# A nanobody against a Chloroflexota peptidase A2 domain protein

How does a binder cover an oily patch that has positive charges at its edge? Hydrophobic side chains favor burial, while arginines need water or a polar partner. This site, on a peptidase A2 domain-containing protein from Chloroflexota, has both. No experiment stands behind the structures or outcomes here; all are computed predictions.

Target sequence: MTTLIFPYKEKQHPVFGQVSRPVLAVDLFVPRFGQWLTVQDILADTGADLSVVPLALGRVFVDEVESGIPVSLRGSITAVSTANAFLHTLTARLGDLQFTMPVAIALENNVPPILGRRDALDRFVARFVNGEELILQV

Starting nanobody: QVQLVQSGGGLVQAGGSLRLSCAASVRNLENQLTGWYRQAPGKQRELVADILNSKLTSYADSGKGRFTISRDNAKNTVYLQMNRLKPEDTAVYYCHALSLAGYVNSAWGQGTQVTVSS

Predicted complex (target, then binder):
Amino acid sequence: MTTLIFPYKEKQHPVFGQVSRPVLAVDLFVPRFGQWLTVQDILADTGADLSVVPLALGRVFVDEVESGIPVSLRGSITAVSTANAFLHTLTARLGDLQFTMPVAIALENNVPPILGRRDALDRFVARFVNGEELILQV
Amino acid sequence: QVQLVQSGGGLVQAGGSLRLSCAASVRNLENQLTGWYRQAPGKQRELVADILNSKLTSYADSGKGRFTISRDNAKNTVYLQMNRLKPEDTAVYYCHALSLAGYVNSAWGQGTQVTVSS
């Protein structure tokens, strides 16, 4: 019986000034340091199949980004696209829960870190409450 | 935005030493990863060393035992001490900083040439 509560955070937005976002902090294991690194402000995104991190962050967790499985991320990419990310399995921790999940490491830095569905959000009963808090229950 | 200003570098004979410096703008530094990469002509940019929170260090095999990364938090500056330099260490050296507080921000320094003559 684990309930995790993440208040939304206000973030700067180039058009709207400020927006309130369902972000959370996730610990990700860094093999070369043998340590957990807390990544703040990961967007919980039920519309994303896969979790995503920008290239600079991805390099923290893997030595060779392009050794992963090539994937094409939707949205900011043209309909005809080559691989723009590489899939790797990372070890994550939320509260006392430790798990592995696939993460697409993007080849650019202009994407926010995203917690997607596969082996991540889908592990929980996820509740997005009144634009104010994210509740994850397992 | 993080802005990085590098100093140091230059021409040195094999066996010599250089110290590279990378000064960053001030931010909340508790989850900041700063490091040094290098790029030789015709090669990809590769990690040389990095340091997390002024304490946890990692080194690429190419410089392990010869290179030391350190951080002066008061000056928000990261140093790479390079000893017993070899001609194969010749490259442009770039510092890179990644802030994990708030939005993910990263920046590269302007690069500095290190040339090791035989």

Residues are numbered sequentially along each chain, not by an antibody scheme. At the start, the binder's Leu33, Leu52, Leu56 and Ser58 surround target Phe33, and its Asp50 forms a salt bridge with target Arg32. From CDR3, Leu98 rests on target Ala56 and Leu57, and Leu100 on target Leu37. Each design is compared with the working design, the best so far.

## CDR1 and CDR2

With Q32A, is binding to the target tightened or loosened?

Prediction: Seemingly neither. Neither glutamine nor alanine at this CDR1 position holds a steady contact, so trimming it probably costs little. The binder's framework Leu47 now meets target Arg32, but the starting sequence remains the working design.

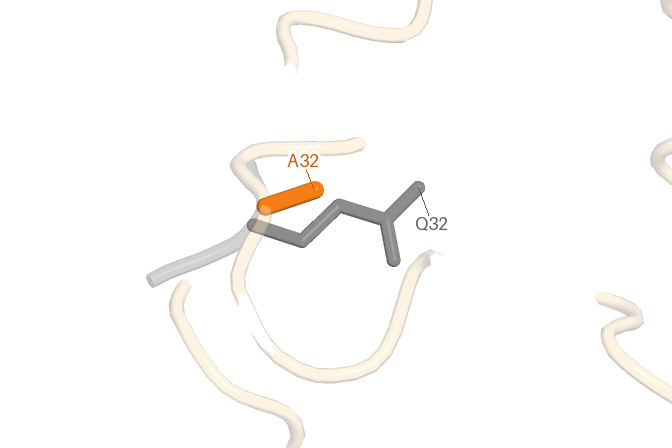
Q32A, with no target residue near enough to draw; close-ups show old side chains in gray, new ones in orange and target residues in blue. Here and below, any dashes link polar atoms that lie close in one sampled model; the text goes by what most predictions agree on, which may be fewer bonds.

Should S58I be avoided?

Prediction: Yes, expected binding drops sharply. The binder's Ser58, in CDR2, hydrogen-bonds to target Arg32 and lies against it and Phe33. With isoleucine, the complex cannot be placed reliably. Losing the hydroxyl and branching close to the backbone may both contribute.

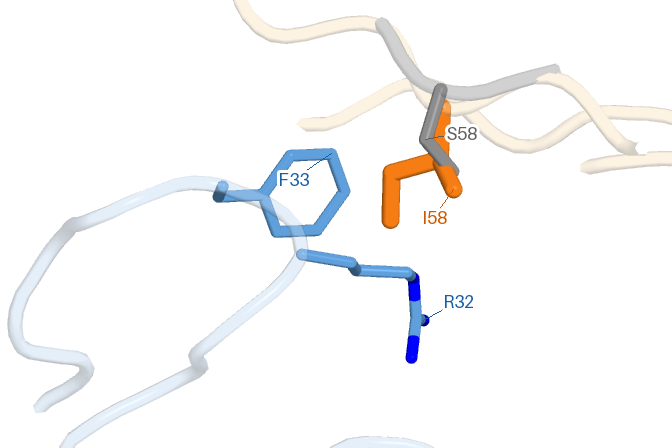
S58I laid onto the earlier pose, beside target Arg32 and Phe33.

Does combining L52D, S58D and S106R leave the target bound more firmly?

Prediction: No, far less firmly, and no dependable binding arrangement emerges. The binder's Leu52 covers target Phe33 and Leu37, and Ser58 also touches Phe33, so two carboxylates would face oily surface. Its Ser106, in CDR3, only grazes target Ala56 and Asn109. Burying charge is a plausible cost, but no single mutation can be blamed.

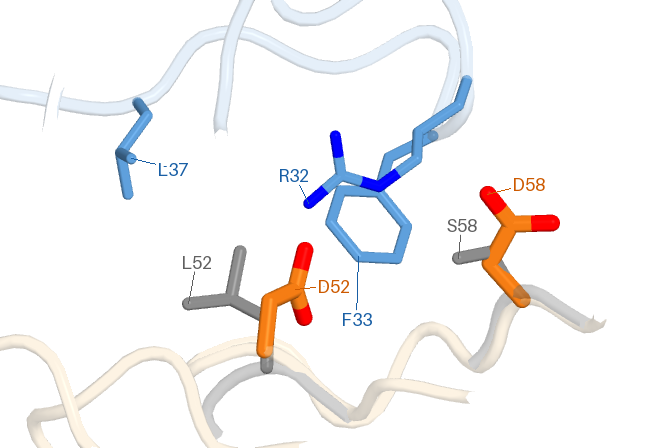
S58D and L52D laid onto the earlier pose, with target Arg32, Phe33 and Leu37.

Does S58R reduce the binder's affinity?

Prediction: Yes, modelled affinity falls steeply, and the pose is again uncertain. A long, positive side chain replaces the serine that hydrogen-bonds to target Arg32, so repulsion between like charges is a reasonable suspicion.

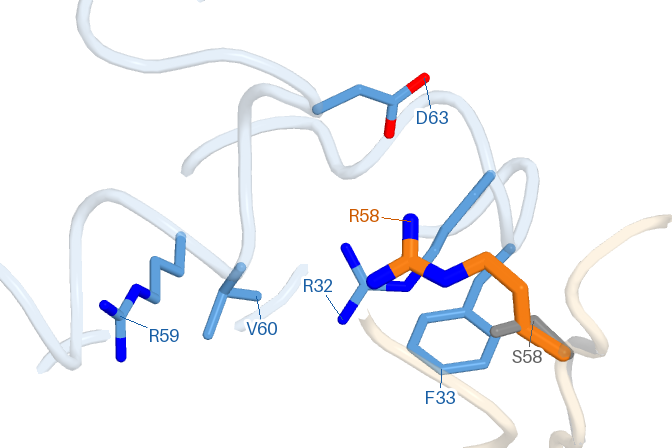
S58R laid onto the earlier pose, near target Arg32, Phe33, Arg59, Val60 and Asp63.

## Loop positions beside the interface

Should I prioritize N31L when choosing which binders to make?

Prediction: Yes, computed binding rises, and N31L enters the working design. The binder's Asn31, in CDR1, only brushes target Thr38, and leucine makes no lasting contact. Elsewhere, binder Tyr37 gains contact with target Arg59, Leu47 with target Arg32 and Asp50 with target Phe33, while binder Leu52 leaves target Leu37. The benefit may come from a subtle reseating of the nanobody.

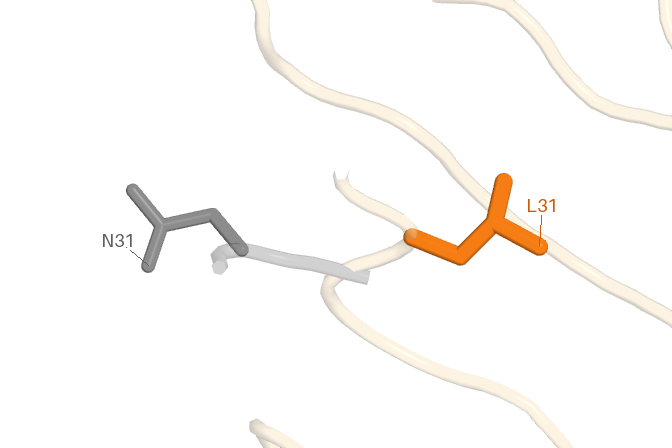
N31L, with the old binder laid onto the new pose and no target residue near enough to draw.

With Y103G, is binding tightened or loosened?

Prediction: Tightened, by the look of the model, so Y103G is carried forward too. Neither residue at this CDR3 position touches the target steadily, and the contacts do not explain the gain. Glycine allows backbone angles that tyrosine disfavors, which might help the loop settle.

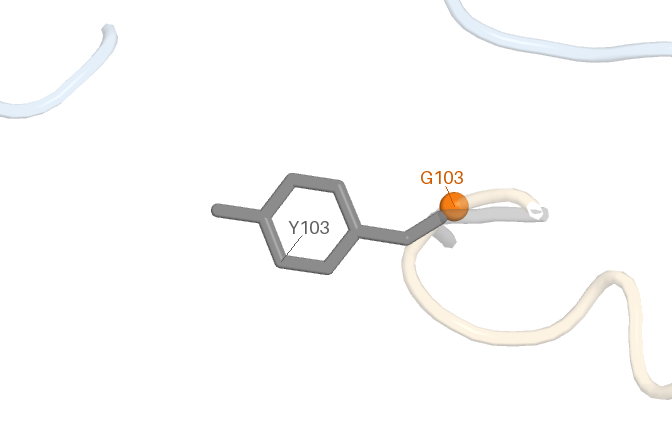
Y103G, with no target residue close enough to show.

Should K55G be avoided?

Prediction: Not necessarily; it is computed to be neutral and is not adopted. This CDR2 position has no consistent target contact as lysine or glycine. Binder Gln32 picks up target Leu37, and binder Leu52 picks up target Gln35, without evident benefit.

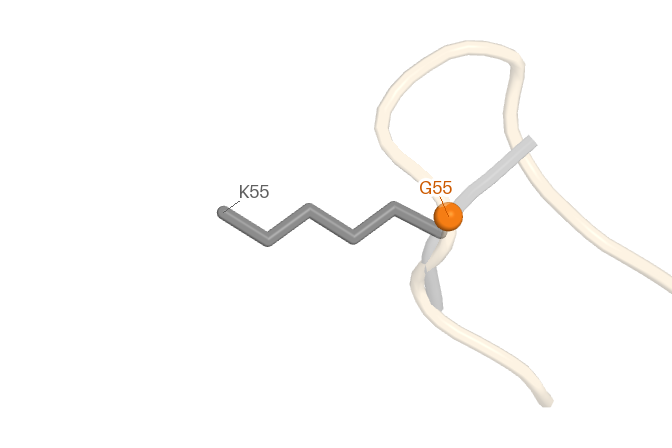
K55G, with no target residue within drawing range.

## The face opposite target Arg32 and Phe33

I'm curious: does S58P leave the target bound more firmly than the working design does?

Prediction: No, much less firmly. The binder's Ser58 sits against target Arg32 and Phe33, whereas proline hardly reaches them, and binder Leu56 loses Phe33 as well. Proline restricts the backbone and lacks an amide hydrogen, so it may distort this stretch of CDR2.

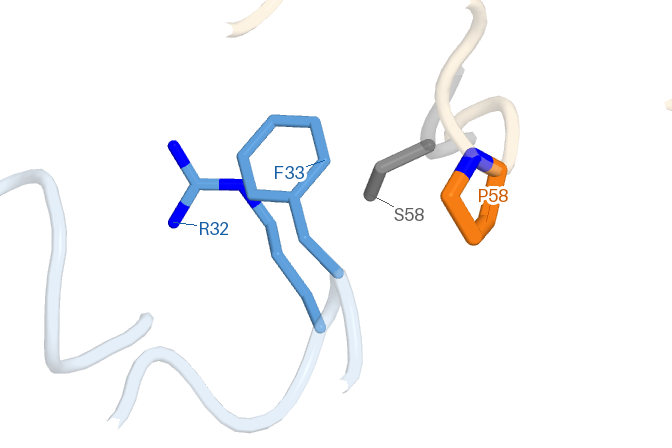
S58P beside target Arg32 and Phe33.

Do D50E, I51L and L98I together reduce affinity?

Prediction: Yes, expected affinity decreases greatly. The binder's Glu50 keeps the salt bridge to target Arg32 but loses aspartate's contact with Phe33. Binder Leu51 gives up isoleucine's faint touch on that ring, while Ile98 still meets target Ala56.

Binder Leu47 and Ser58 both lose target Arg32. New contacts, from binder Gln32 to target Leu37 and a hydrogen bond from the binder's Gly103 backbone to target Asp41, do not compensate. Glutamate's extra length may shift the arginine, though the three mutations cannot be separated.

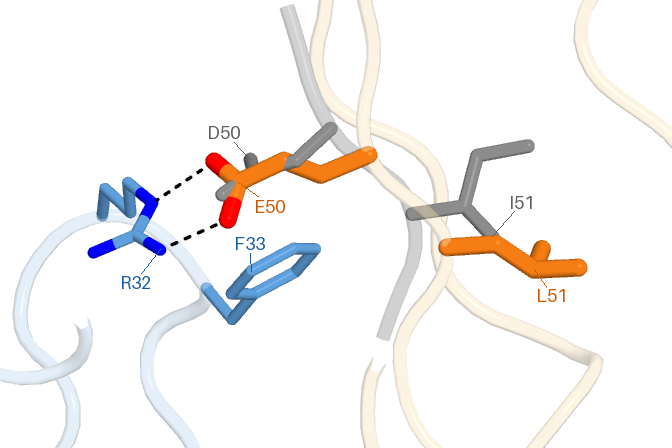
D50E and I51L with target Arg32 and Phe33.

Should I prioritize the combination of D50Q, L52M and S58Y?

Prediction: No particular reason; modelled binding is about unchanged, and the working design stays. The binder's Gln50 trades the salt bridge for a hydrogen bond to target Arg32 and still touches Phe33. Binder Met52 extends from target Phe33 to Gln35 and Leu37, and Tyr58 keeps serine's contacts with target Arg32 and Phe33. Binder Gln32 gains target Leu37, while Leu33 loses target Phe33.

Gains may offset losses. In this company, at least, the salt bridge is replaceable and position 58 accepts a large ring, so size alone cannot explain the earlier results there.

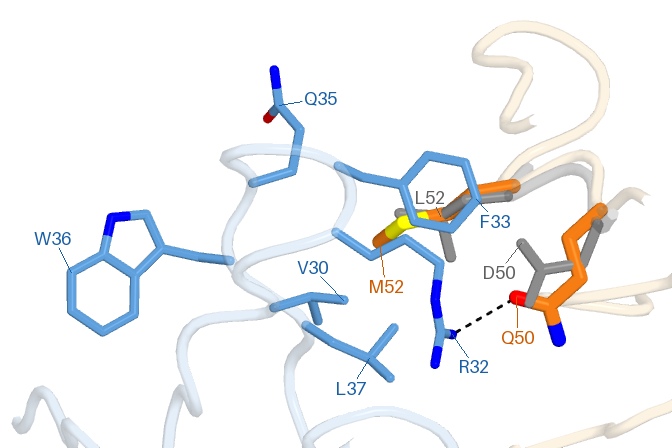
L52M and D50Q among target Val30, Arg32, Phe33, Gln35, Trp36 and Leu37.

With T57L, is binding tightened or loosened?

Prediction: Loosened severely, by the look of it, with no trustworthy pose. The binder's Thr57 only skims target Phe33, so lost contact explains little. Threonine favors extended backbone and may support the CDR2 shape that presents its neighbors.

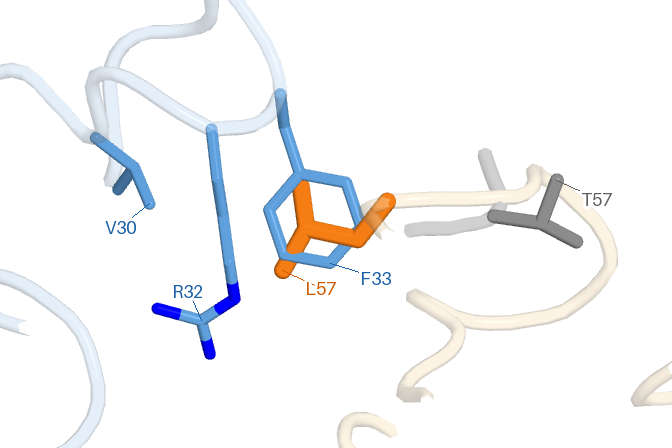
T57L laid onto the earlier pose, near target Val30, Arg32 and Phe33.

## The hydrophobic patch and the target's helices

Should the combination of L33I, L56V and S106E be avoided?

Prediction: No, it boosts expected binding, and all three mutations join the working design. The binder's Ile33 keeps leucine's contacts with target Phe33 and Val60, and Val56 keeps those with target Phe33 and Gln35. Binder Leu52 also gains target Gln35.

The clearest change is at binder position 106. Where serine only grazed the target, glutamate lies against Ala56, forms a salt bridge with Arg59 and hydrogen-bonds to Asn109. Its reach and charge suit this edge, making it a likely contributor, but no design tests it alone.

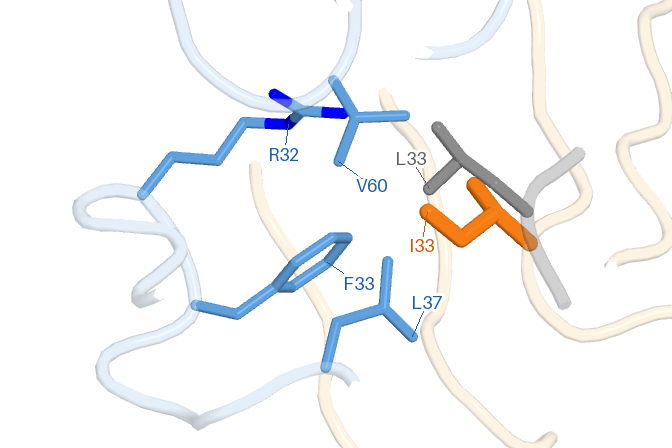
L33I with target Arg32, Phe33, Leu37 and Val60.

Does D50W leave the target bound more firmly than the working design does?

Prediction: No, far less firmly. Tryptophan at binder position 50 spreads over target Arg32, Phe33 and Val60, but the salt bridge disappears and binder Tyr37 loses target Arg59. Binder Ile33 gains target Leu37, and the binder's Gly102 backbone hydrogen-bonds to target Asp41, yet neither makes up the loss. Unlike aspartate or glutamine, the bulky ring makes no polar bond to Arg32, and it may also push the partners out of register.

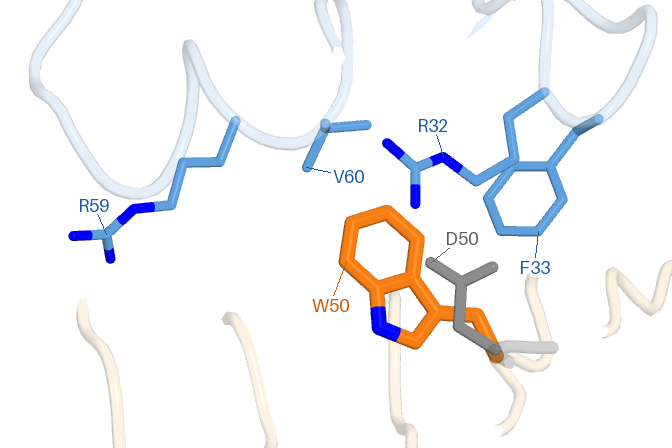
D50W against target Arg32, Phe33, Arg59 and Val60.

## Around target Gln35 and Leu37, and the outer loops

Does Q32A reduce affinity in the current working design?

Prediction: No, computed affinity seems steady. The binder's Gln32 has no firm contact, and alanine just brushes target Leu37. As before, this side chain appears dispensable, and the mutation is not kept.

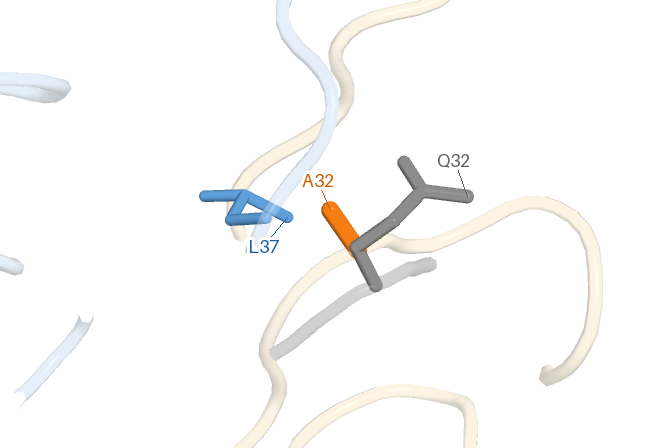
Q32A near target Leu37.

Should I prioritize L31I?

Prediction: No particular reason; expected binding is much the same, so the binder keeps Leu31. Neither isomer contacts the target steadily, which fits an indirect role that either hydrophobic residue can fill.

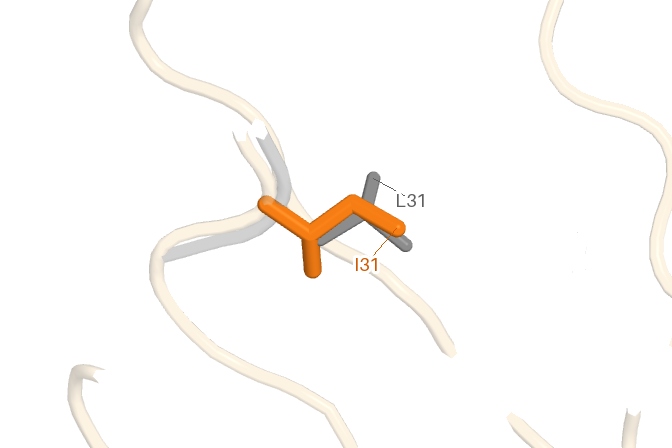
L31I, with no target residue near enough to appear.

With L52F, is binding tightened or loosened?

Prediction: Seemingly neither, and the binder keeps Leu52. Phenylalanine retains leucine's contacts with target Phe33 and Gln35 and adds Leu37, which binder Gln32 now touches too. Leucine may already cover the surface that matters.

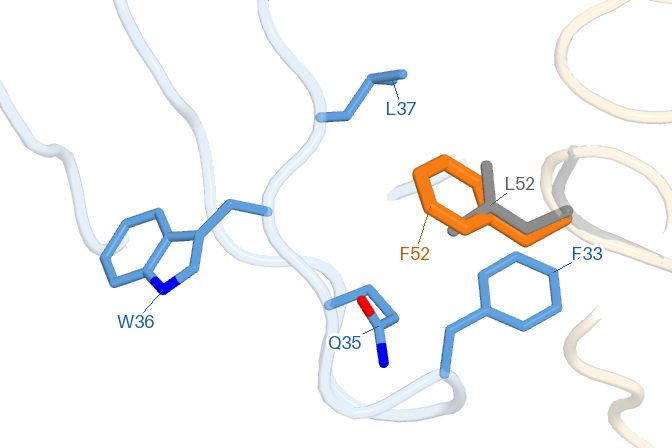
L52F beside target Phe33, Gln35, Trp36 and Leu37.

Should V56I be avoided?

Prediction: Not necessarily; it is neutral in the model and is not carried forward. At binder position 56, both residues meet target Phe33 and Gln35, so the extra carbon apparently finds nothing new to cover.

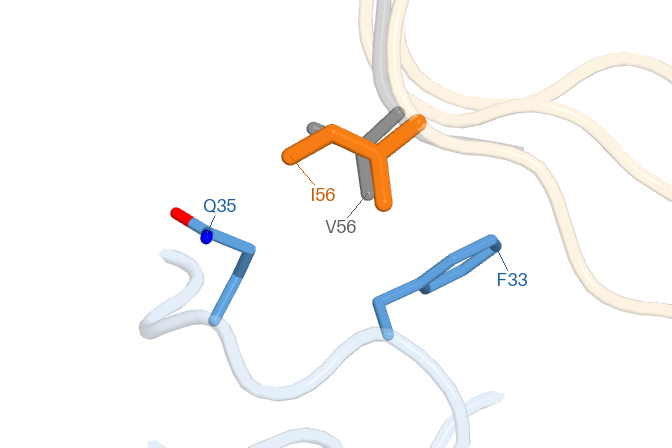
V56I with target Phe33 and Gln35.

Do Q32A, A101R and N105T together leave the target bound more firmly?

Prediction: No, about as firmly, and the working design stands. The binder's Ala32 again only grazes target Leu37. Its CDR3 positions 101 and 105 have no stable contact before or after, which probably explains why even an added charge is tolerated.

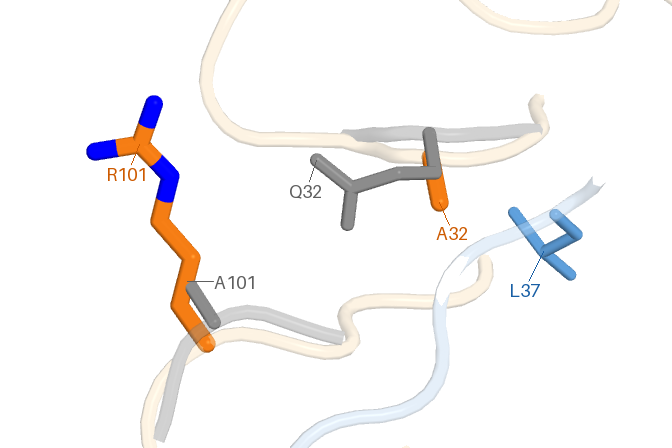
Q32A and A101R, with target Leu37.

## What this target wants from a binder

The best design carries N31L, L33I, L56V, Y103G and S106E. It is predicted to bind far better than the starting nanobody, with a confidently modelled interface.

Final sequence: QVQLVQSGGGLVQAGGSLRLSCAASVRNLELQITGWYRQAPGKQRELVADILNSKVTSYADSGKGRFTISRDNAKNTVYLQMNRLKPEDTAVYYCHALSLAGGVNEAWGQGTQVTVSS

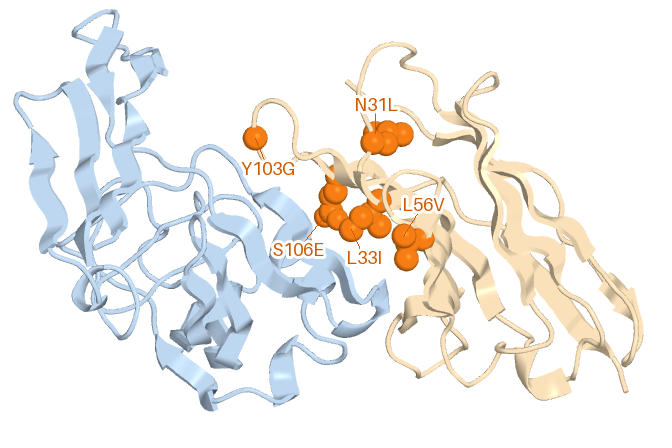
The final complex, with the target in pale blue, the binder in pale orange and side chains that differ from the start as orange spheres.

The predictions favor hydrophobic cover for target Phe33, supplied by binder Ile33, Leu52 and Val56. Phenylalanine at 52 or isoleucine at 56 does about as well. CDR3 extends that cover, with Leu98 on target Ala56, Leu100 on target Leu37, and Val104 on target Pro54 and Leu57.

They also favor an acidic partner for each of the site's arginines. Binder Asp50 pairs with target Arg32, flanked by the binder's Leu47 and Ser58. Binder Glu106 pairs with target Arg59, which the binder's Tyr37 also touches, and hydrogen-bonds to target Asn109. Away from direct contact, leucine or isoleucine at binder position 31 and glycine at 103 are favored.

In the binder, the predictions argue against tryptophan at 50, leucine at 57, and isoleucine, arginine or proline at 58. Aspartates at 52 and 58, arginine at 106, glutamate at 50, leucine at 51 and isoleucine at 98 are suspect, but appear only in combinations. Extra contacts alone do not reliably improve predicted binding, so preserve the fit around target Arg32 and Phe33 first.